# Substitutions in a nanobody designed against a T9SS type A sorting domain-containing protein

The target is a T9SS type A sorting domain-containing protein, possibly just one domain of it: MRHLLVLFAIFTLSTGAWADPTALPFPVSVGGQQAAMTEQSTNIAYIANPVSSGAAMAVKDVKGQIIVNIFPGDDKGNAKPGAQPFILLFDAGSTKNLSDNMQGKSLPAGWYLANVVGGGNTSRIAFQVK

The starting nanobody, numbered sequentially along its chain rather than by an antibody scheme, is: QVQLVESGGGLVQAGGSLRLSCAASRSTDIILLMGWYRQAPGKQRELVADINIKGITDYADSVKGRFTIARDNAKNTAYLQMNSLKPEDTAVYYCNAYPNTPGYSFLWGQGTQVTVSS

Structure prediction before any mutation:
């Protein structure tokens, strides 16, 4: 008995030479880990391993003020509807601890989506707090 | 739901002044950042000035000492005082705001023409 093997061709489109949608507008790290795009994510970069609730966020290559809006979410970059965000203001320098948010609360264990805003651009990252 | 209501543009002679206003109407959200970008014909949109919720400001080098940004948090309104205007300040000025929402997009105004004649 012969099995018919059906091959599905996956067509991928090259995005060309304009701004690479798989790259962040500017680099972001959390807990010493650089956020990076994955094969399965085209607009959100991931921190590979869980971080502590006191981990530092660092931002590079940005002019102007940096503001971070951190939403509880899932591992697919979806924000939890109705959840109150945690806010970081980088008043000086390029580094801020997650625990130094305006709400004065430690981030509970779980997944987060962070919008890192600076220089008129947003770097979107997802990370897990252990 | 949040809209930006812009006012204050127009035609002015070089050396003159204008004041732009931008109000985030119908908002109960905290507005984390407000500011202006400008775009002249054939140029990329550039930051002019912004101000965060703590009142900390930043300015483009080309406008430092001539422009002042301020905000009124009770009214969710930002103001850009533009003094000593030059012909090179001619552009469409876009207000923007970053609210405390799960979306990551800035809110943008429709733009206000500022024309500085020599």
């Amino acid at each position: 008995m012969r099995h018919l093997l059906v091959l599905f061709a996956i067509f991928t489109l090259s995005t060309g030479a304009w701004a690479d949608p798989t790259a962040l507008p500017f680099p972001v790290s959390v807990g010493g880990q650089q956020a990076a795009m994955t094969e399965q994510s085209t607009n959100i970069a991931y921190i590979a391993n869980p971080v502590s609730s006191g981990a530092a966020m660092a931002v590079k290559d940005v002019k102007g003020q940096i503001i971070v809006n951190i939403f509880p979410g899932d591992d697919k970059g979806n924000a939890k509807p109705g959840a109150q965000p945690f806010i970081l203001l980088f008043d000086a320098g390029s580094t801020k601890n997650l625990s130094d948010n305006m709400q004065g609360k430690s981030l509970p264990a779980g997944w987060y989506l962070a919008n890192v805003v600076g220089g008129g651009n947003t770097s979107r990252i997802a990370f897990q707090v252990k | 739901q949040v809209q930006l209501v812009e006012s204050g543009g127009g035609l002015v002679q070089a050396g003159g002044s204008l004041r732009l206003s931008c109000a985030a109407s119908r908002s109960t959200d905290i507005i984390l950042l407000m500011g202006w970008y400008r775009q002249a014909p054939g140029k990329q949109r550039e930051l002019v000035a912004d101000i965060n919720i703590k009142g900390i400001t930043d300015y483009a080098d080309s406008v430092k000492g001539r422009f002042t940004i301020a905000r009124d948090n009770a009214k969710n309104t930002a103001y850009l005082q533009m003094n000593s205007l030059k012909p090179e300040d001619t552009a469409v000025y876009y207000c923007n705001a970053y609210p405390n929402t799960p979306g990551y997009s800035f809110l943008w105004g429709q733009g206000t023409q500022v024309t500085v004649s020599s």

Nothing here comes from experiment: the structures and the effects on binding are all computational predictions.

## 1. D58N and Y104Q

Binding with D58N and Y104Q is predicted to worsen sharply. In the starting design, D58 in CDR2 only grazes target G64 and Q65, and Y104 in CDR3 only grazes target N115. The mutant gives up a negative charge and an aromatic ring, and it cannot be placed reliably on the target. Such light contacts do not explain so large a loss, and neither substitution can be blamed individually. The starting design remains the current lead.

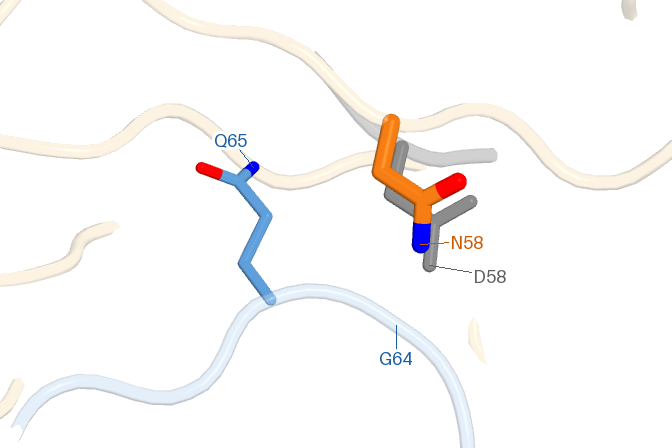
D58N beside target G64 and Q65, with the old side chain in gray, the new one in orange and target residues in blue. Throughout, dashed lines are the polar contacts of just the one model drawn; the text counts only contacts that most of the models share.

## 2. K54Y

The K54Y variant is predicted to bind the target much worse. K54, in CDR2, does two jobs: it rests against target L89 and forms a salt bridge with target D91. Lysine suits such a spot because it carries a positive charge at the end of a flexible hydrocarbon chain. Tyrosine offers nonpolar surface but no charge, and the mutant has no dependable binding mode. Losing the salt bridge is a likely cause, though the rigid ring may also fit poorly. K54 stays.

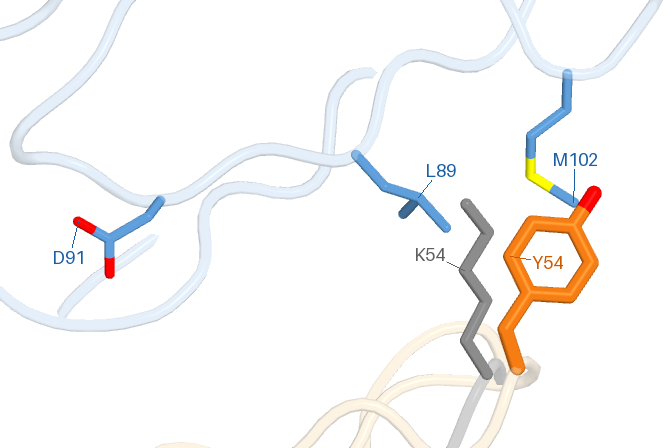
K54Y with target L89, D91 and M102.

## 3. N52I

With N52I, the binder likely ranks below the current lead. N52, in CDR2, lies against target Q65 and hydrogen-bonds to it. Isoleucine is similar in size, but it branches close to the backbone and has no polar group, and the modelled complex becomes uncertain. We can infer that this site calls for a compact hydrogen-bonding partner. The substitution is dropped.

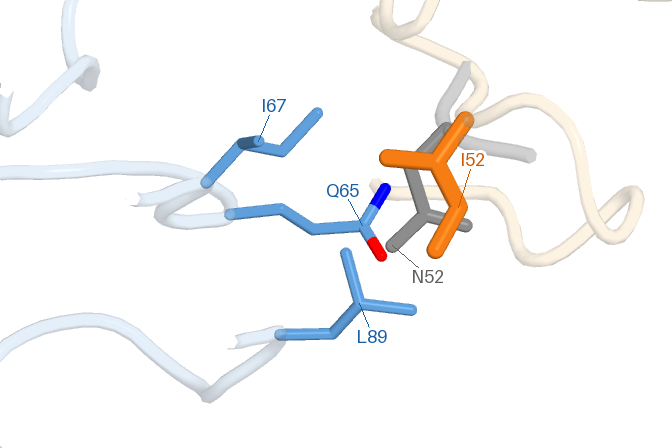
N52I with target Q65, I67 and L89.

## 4. D50E

D50E seems, in the prediction, to hurt binding. D50, also in CDR2, hydrogen-bonds to target Q65. Glutamate keeps the carboxylate but moves it out by a methylene group, and no trustworthy placement emerges for the mutant. Since the charge is unchanged, reach probably matters: hydrogen bonds are sensitive to both distance and angle. D50 is retained.

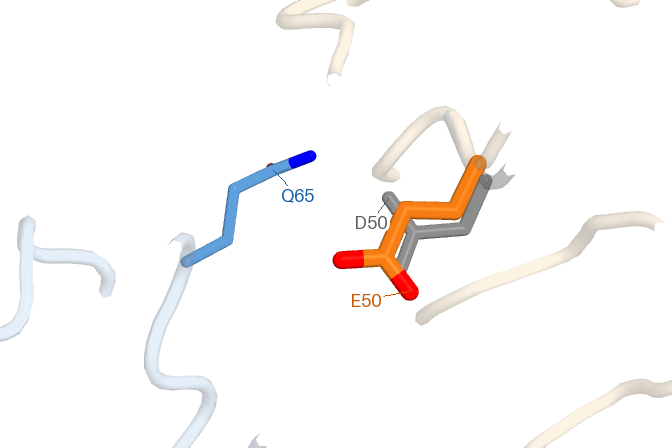
D50E beside target Q65.

## 5. L32F

The L32F mutant should, by prediction, bind the target far less avidly than the current lead. L32, in CDR1, nestles against I67 and I87, hydrophobic residues on the target's strands. Phenylalanine is hydrophobic too, yet the mutant finds no convincing position on the target. Its larger, flat ring presumably cannot fit where the branched tip of leucine does. The lead is unchanged.

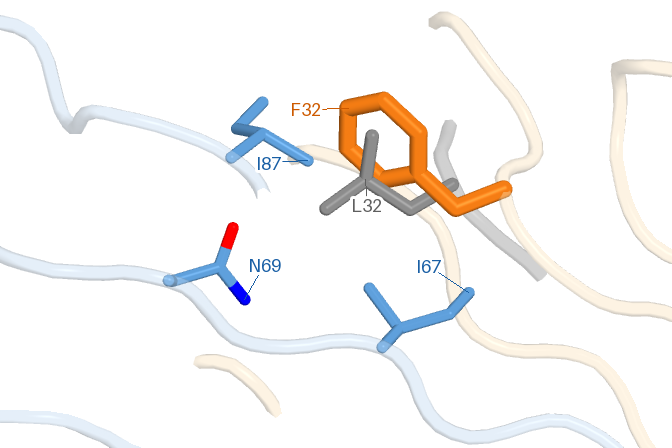
L32F with target I67, N69 and I87.

## 6. D50S

As far as binding the target goes, D50S is predicted to be strongly detrimental. Serine can form hydrogen bonds, but it is shorter than aspartate and uncharged, so it may be unable to reproduce the bond to target Q65. The mutant's placement is unresolved. Taken with D50E, this suggests that both the length and the chemistry of aspartate matter, and D50 stays.

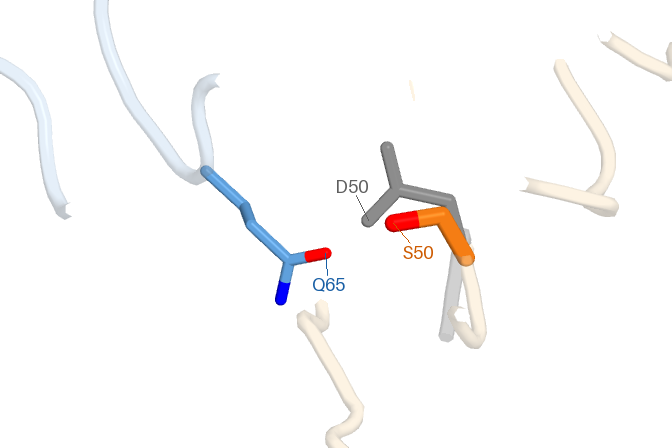
D50S beside target Q65.

## 7. L32Y

Binding with L32Y is expected to worsen greatly. Tyrosine brings an aromatic ring and a polar hydroxyl to the place where binder L32 meets target I67 and I87. As with phenylalanine, the calculation settles on no reliable complex. The shared result points to ring shape or bulk as the likely problem, more than the hydroxyl. Leucine is kept.

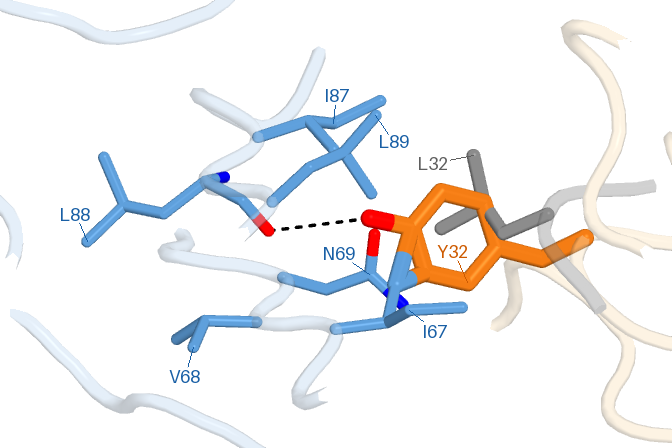
L32Y with target I67, N69, I87 and neighbouring residues.

## 8. K54R

The K54R variant is predicted to bind the target better. R54 keeps both of lysine's interactions, the contact with target L89 and the salt bridge to target D91. It also comes near target K96, a like charge, which appears to be tolerated. The favourable contacts are the same as before, so they do not explain the gain directly. One possibility is that arginine's broad guanidinium group pairs with the carboxylate in a better geometry. This mutant becomes the current lead.

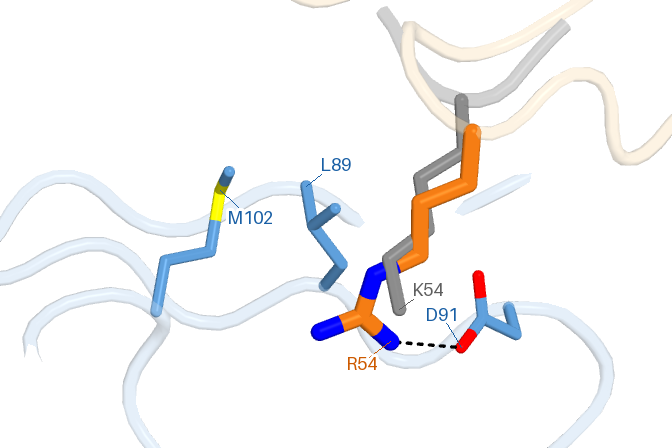
K54R with target L89, D91 and M102.

## 9. D58Y and S105G

With D58Y and S105G, the binder likely ranks far above the current lead in predicted binding. Where D58 only skimmed target G64 and Q65, Y58 lies against K63 and G64 in that target loop. A ring can cover the hydrocarbon part of a lysine and the backbone that a glycine leaves exposed. In CDR3, S105 had a faint contact with target T122, and G105 has no consistent contact.

The neighbours adjust as well. Binder framework residue L47 now meets target K63, and binder D50 meets target G64 while losing its earlier hydrogen bond to target Q65. The binder's backbone hydrogen bond to that glutamine passes from I56 to T57. It is tempting to credit the tyrosine, but glycine may help CDR3 adopt a useful shape, and neither is tested alone. Both enter the current lead.

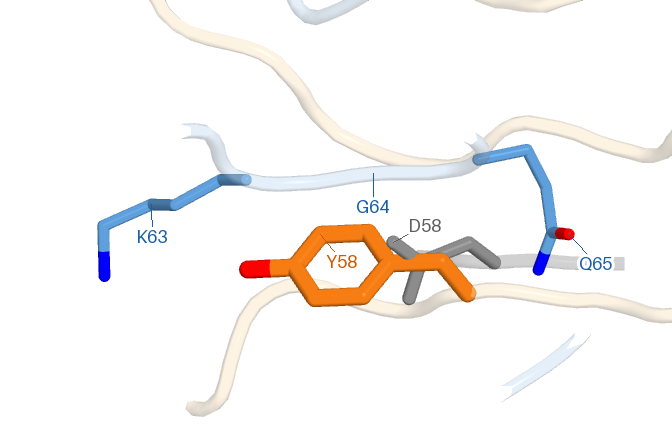
D58Y with target K63, G64 and Q65.

## 10. P102S and G103P

Together, P102S and G103P seem not to matter for predicted binding. The pair moves a proline one step along CDR3. Binder P102 sits against target F71, whereas S102 merely brushes target N69 and N115. Binder position 103 makes no lasting contact as either glycine or proline, but binder N100 gains a backbone hydrogen bond to target N69. A neutral result may conceal opposing effects, and the pair is not adopted.

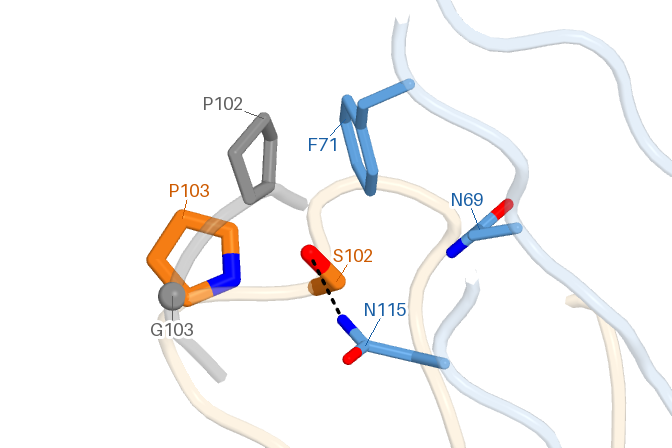
P102S and G103P with target N69, F71 and N115.

## 11. N100I

The N100I mutant is expected to bind the target about as avidly as the current lead. In this lead, N100 of CDR3 is only loosely in touch with target N69 and I87. I100 makes a firmer hydrophobic contact with target I87, a sensible chemical pairing that brings no net benefit. Perhaps it just offsets the loss of a polar group near target N69. N100 stays.

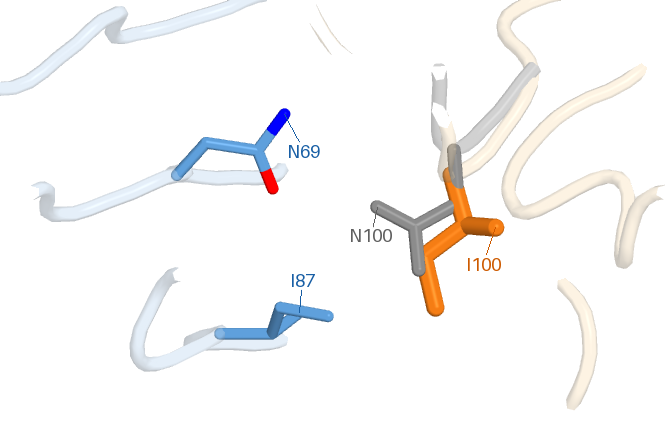
N100I with target N69 and I87.

## 12. P102S

As far as binding the target goes, P102S alone is computed to be highly detrimental. The contact between binder P102 and target F71 disappears, and serine finds no steady replacement. The binder shifts on the target, and the effects reach CDR2: N52 loses the hydrogen bond it makes in the lead to target D91, and R54 loses its salt bridge to that residue. R54 also leaves the vicinity of target K96.

Compare mutant 10, where the same serine is tolerated beside P103. Proline restricts backbone rotation, so this stretch of CDR3 may need one at either position to hold its shape. The lead keeps P102.

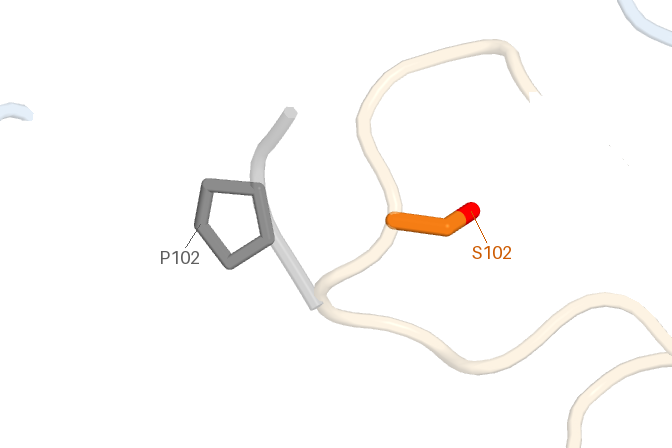
P102S with the two binders superimposed and no target residue near enough to draw.

## 13. I53L and P102S

Binding with I53L and P102S is predicted to worsen severely. In the lead, I53 of CDR2 makes only glancing contact with target L89 and M102, while binder P102 rests on target F71. The double mutant cannot be positioned with any certainty. Because P102S is already very damaging alone, we learn little about leucine at binder position 53. Neither substitution is carried forward.

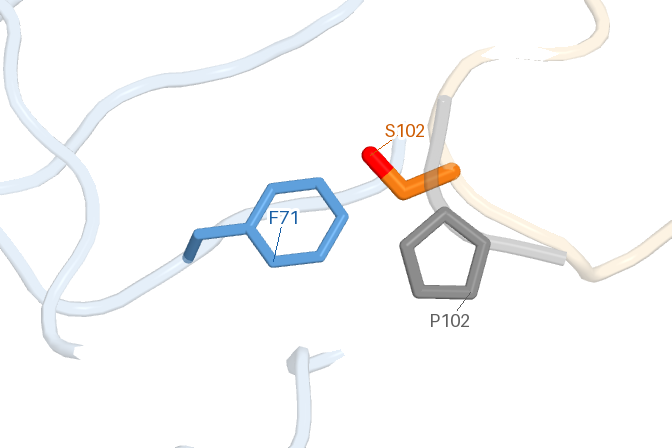
P102S beside target F71, with the mutant superimposed on the earlier design's pose.

## 14. G103P

The G103P variant is predicted to bind the target better. Neither glycine nor proline makes persistent target contact here, so the effect is probably indirect. Within CDR3, Y98 gains contact with target I67, N100 hydrogen-bonds to target N69, and Y104 settles against that same asparagine. Binder P102 gives up its contact with target F71.

Replacing the most flexible residue with the most constrained plausibly holds the loop in a shape that presents its other side chains well. Mutant 10 carries P103 without an overall gain, which suggests that P102 is still useful beside it. G103P joins the current lead.

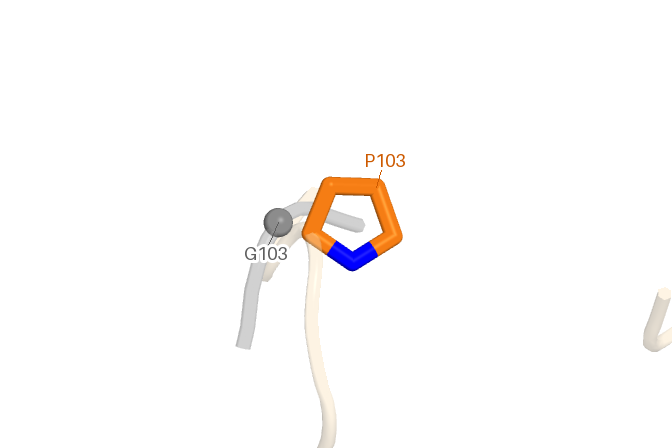
G103P, with no target residue close enough to be shown.

## 15. D50L

With D50L, the binder likely ranks far below the current lead in predicted binding. By this stage, binder D50 fits against target G64 and Q65 and hydrogen-bonds to the backbone of the latter. Leucine is roughly the same size but cannot make that bond with its side chain. The mutant adopts a different pose, in which L50 meets target I87 and M102. These hydrophobic contacts belong to a poorer arrangement, suggesting that aspartate helps set the binder's position. D50 is kept.

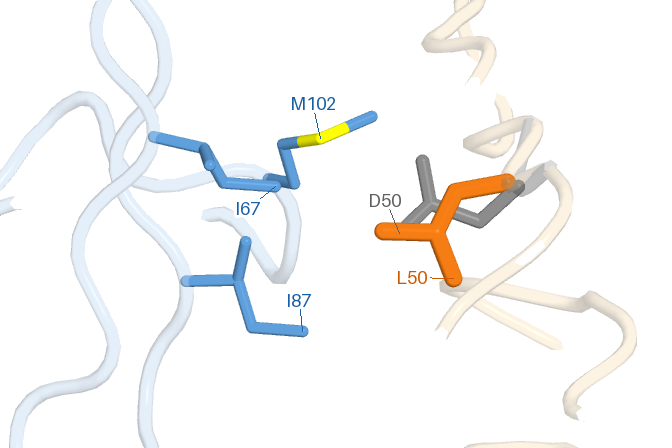
D50L with target I67, I87 and M102, the old binder being overlaid on the mutant's pose.

## 16. L32P

L32P seems, in the prediction, to hurt binding badly. Proline is shorter than leucine, so it may fail to reach target I67 and I87, and it could also distort the CDR1 backbone. No credible complex is obtained. With the aromatic mutants, this suggests a site that depends on leucine's particular shape, and L32 remains.

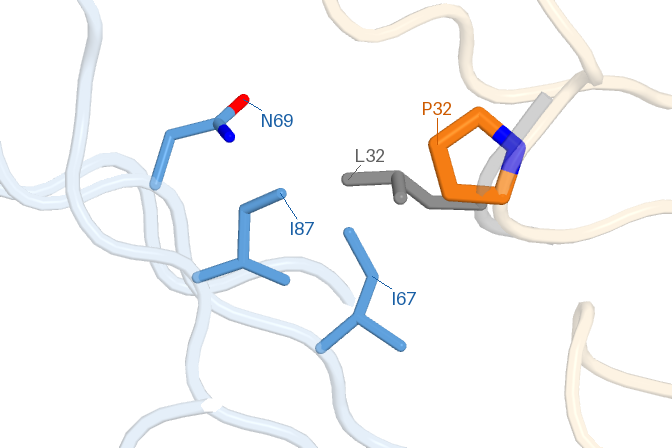
L32P with target I67, N69 and I87, the mutant being overlaid on the earlier design's pose.

## 17. N52R

The N52R mutant is predicted to bind the target much less avidly than the current lead. Binder N52 now hydrogen-bonds to both Q65 and D91 of the target while lying against Q65. Arginine might look like a natural partner for that aspartate, but the mutant has no well-defined binding mode. It is probably too long for the space, and it adds positive charge near binder R54, which already pairs with target D91. N52 stays.

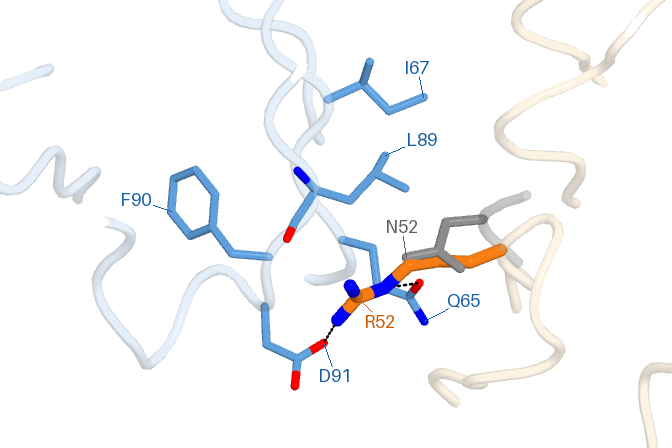
N52R with target Q65, D91 and neighbouring residues.

## 18. F106H

As far as binding the target goes, F106H is predicted to be neutral. F106, in CDR3, covers target V117, G120 and N121. H106 keeps the contacts with target G120 and N121 and adds a hydrogen bond to the latter's backbone, but loses target V117. Elsewhere, binder L33 parts from target Q65, binder L47 from target K63, and binder N52 loses its bond to target D91. The new hydrogen bond may roughly balance these losses. The lead keeps F106.

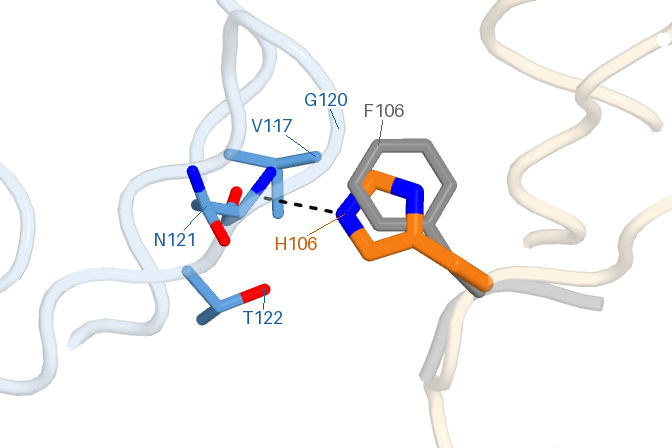
F106H with target V117, G120, N121 and T122.

## The final design

The best design is mutant 14, which carries K54R, D58Y, G103P and S105G. It is predicted to bind far better than the starting design, and its interface is modelled with confidence.

Its sequence is: QVQLVESGGGLVQAGGSLRLSCAASRSTDIILLMGWYRQAPGKQRELVADINIRGITYYADSVKGRFTIARDNAKNTAYLQMNSLKPEDTAVYYCNAYPNTPPYGFLWGQGTQVTVSS

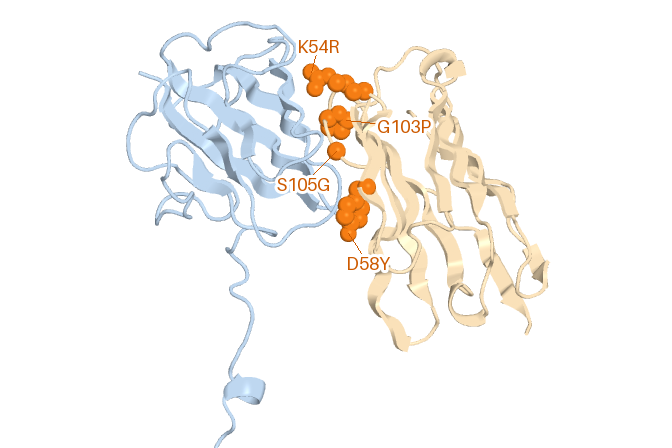
The whole final complex, with the target in pale blue, the binder in pale orange and the side chains that differ from the start as orange spheres.

## What the target asks of a binder

The predictions favor a closely fitted CDR2 against the target's K63–Q65 loop and D91. Keep the short polar side chains of binder D50 and N52, since every longer, shorter or nonpolar replacement tried fares worse. At binder position 54, a long, positively charged side chain can lie along target L89 and pair with target D91, with arginine preferred to lysine and tyrosine best avoided. Binder Y58, covering target K63 and G64, is favored in combination with G105.

Against the hydrophobic I67 and I87 of the target, the predictions favor leucine at binder position 32 over aromatic rings or proline.

In CDR3, they favor prolines at both 102 and 103, and disfavor leaving that stretch with neither. The loop then presents Y98 to target I67, N69, N115 and V117, and Y104 to target N69, F71 and P85. Binder framework residues Y37 and W108 meet the target's G119–G120 loop, though they are never varied. There is some latitude at binder position 100, which accepts isoleucine in the lead where it is tested, and at 106, which accepts histidine. Neither improves predicted binding, so a new contact is worth having only if it outweighs what the substitution costs.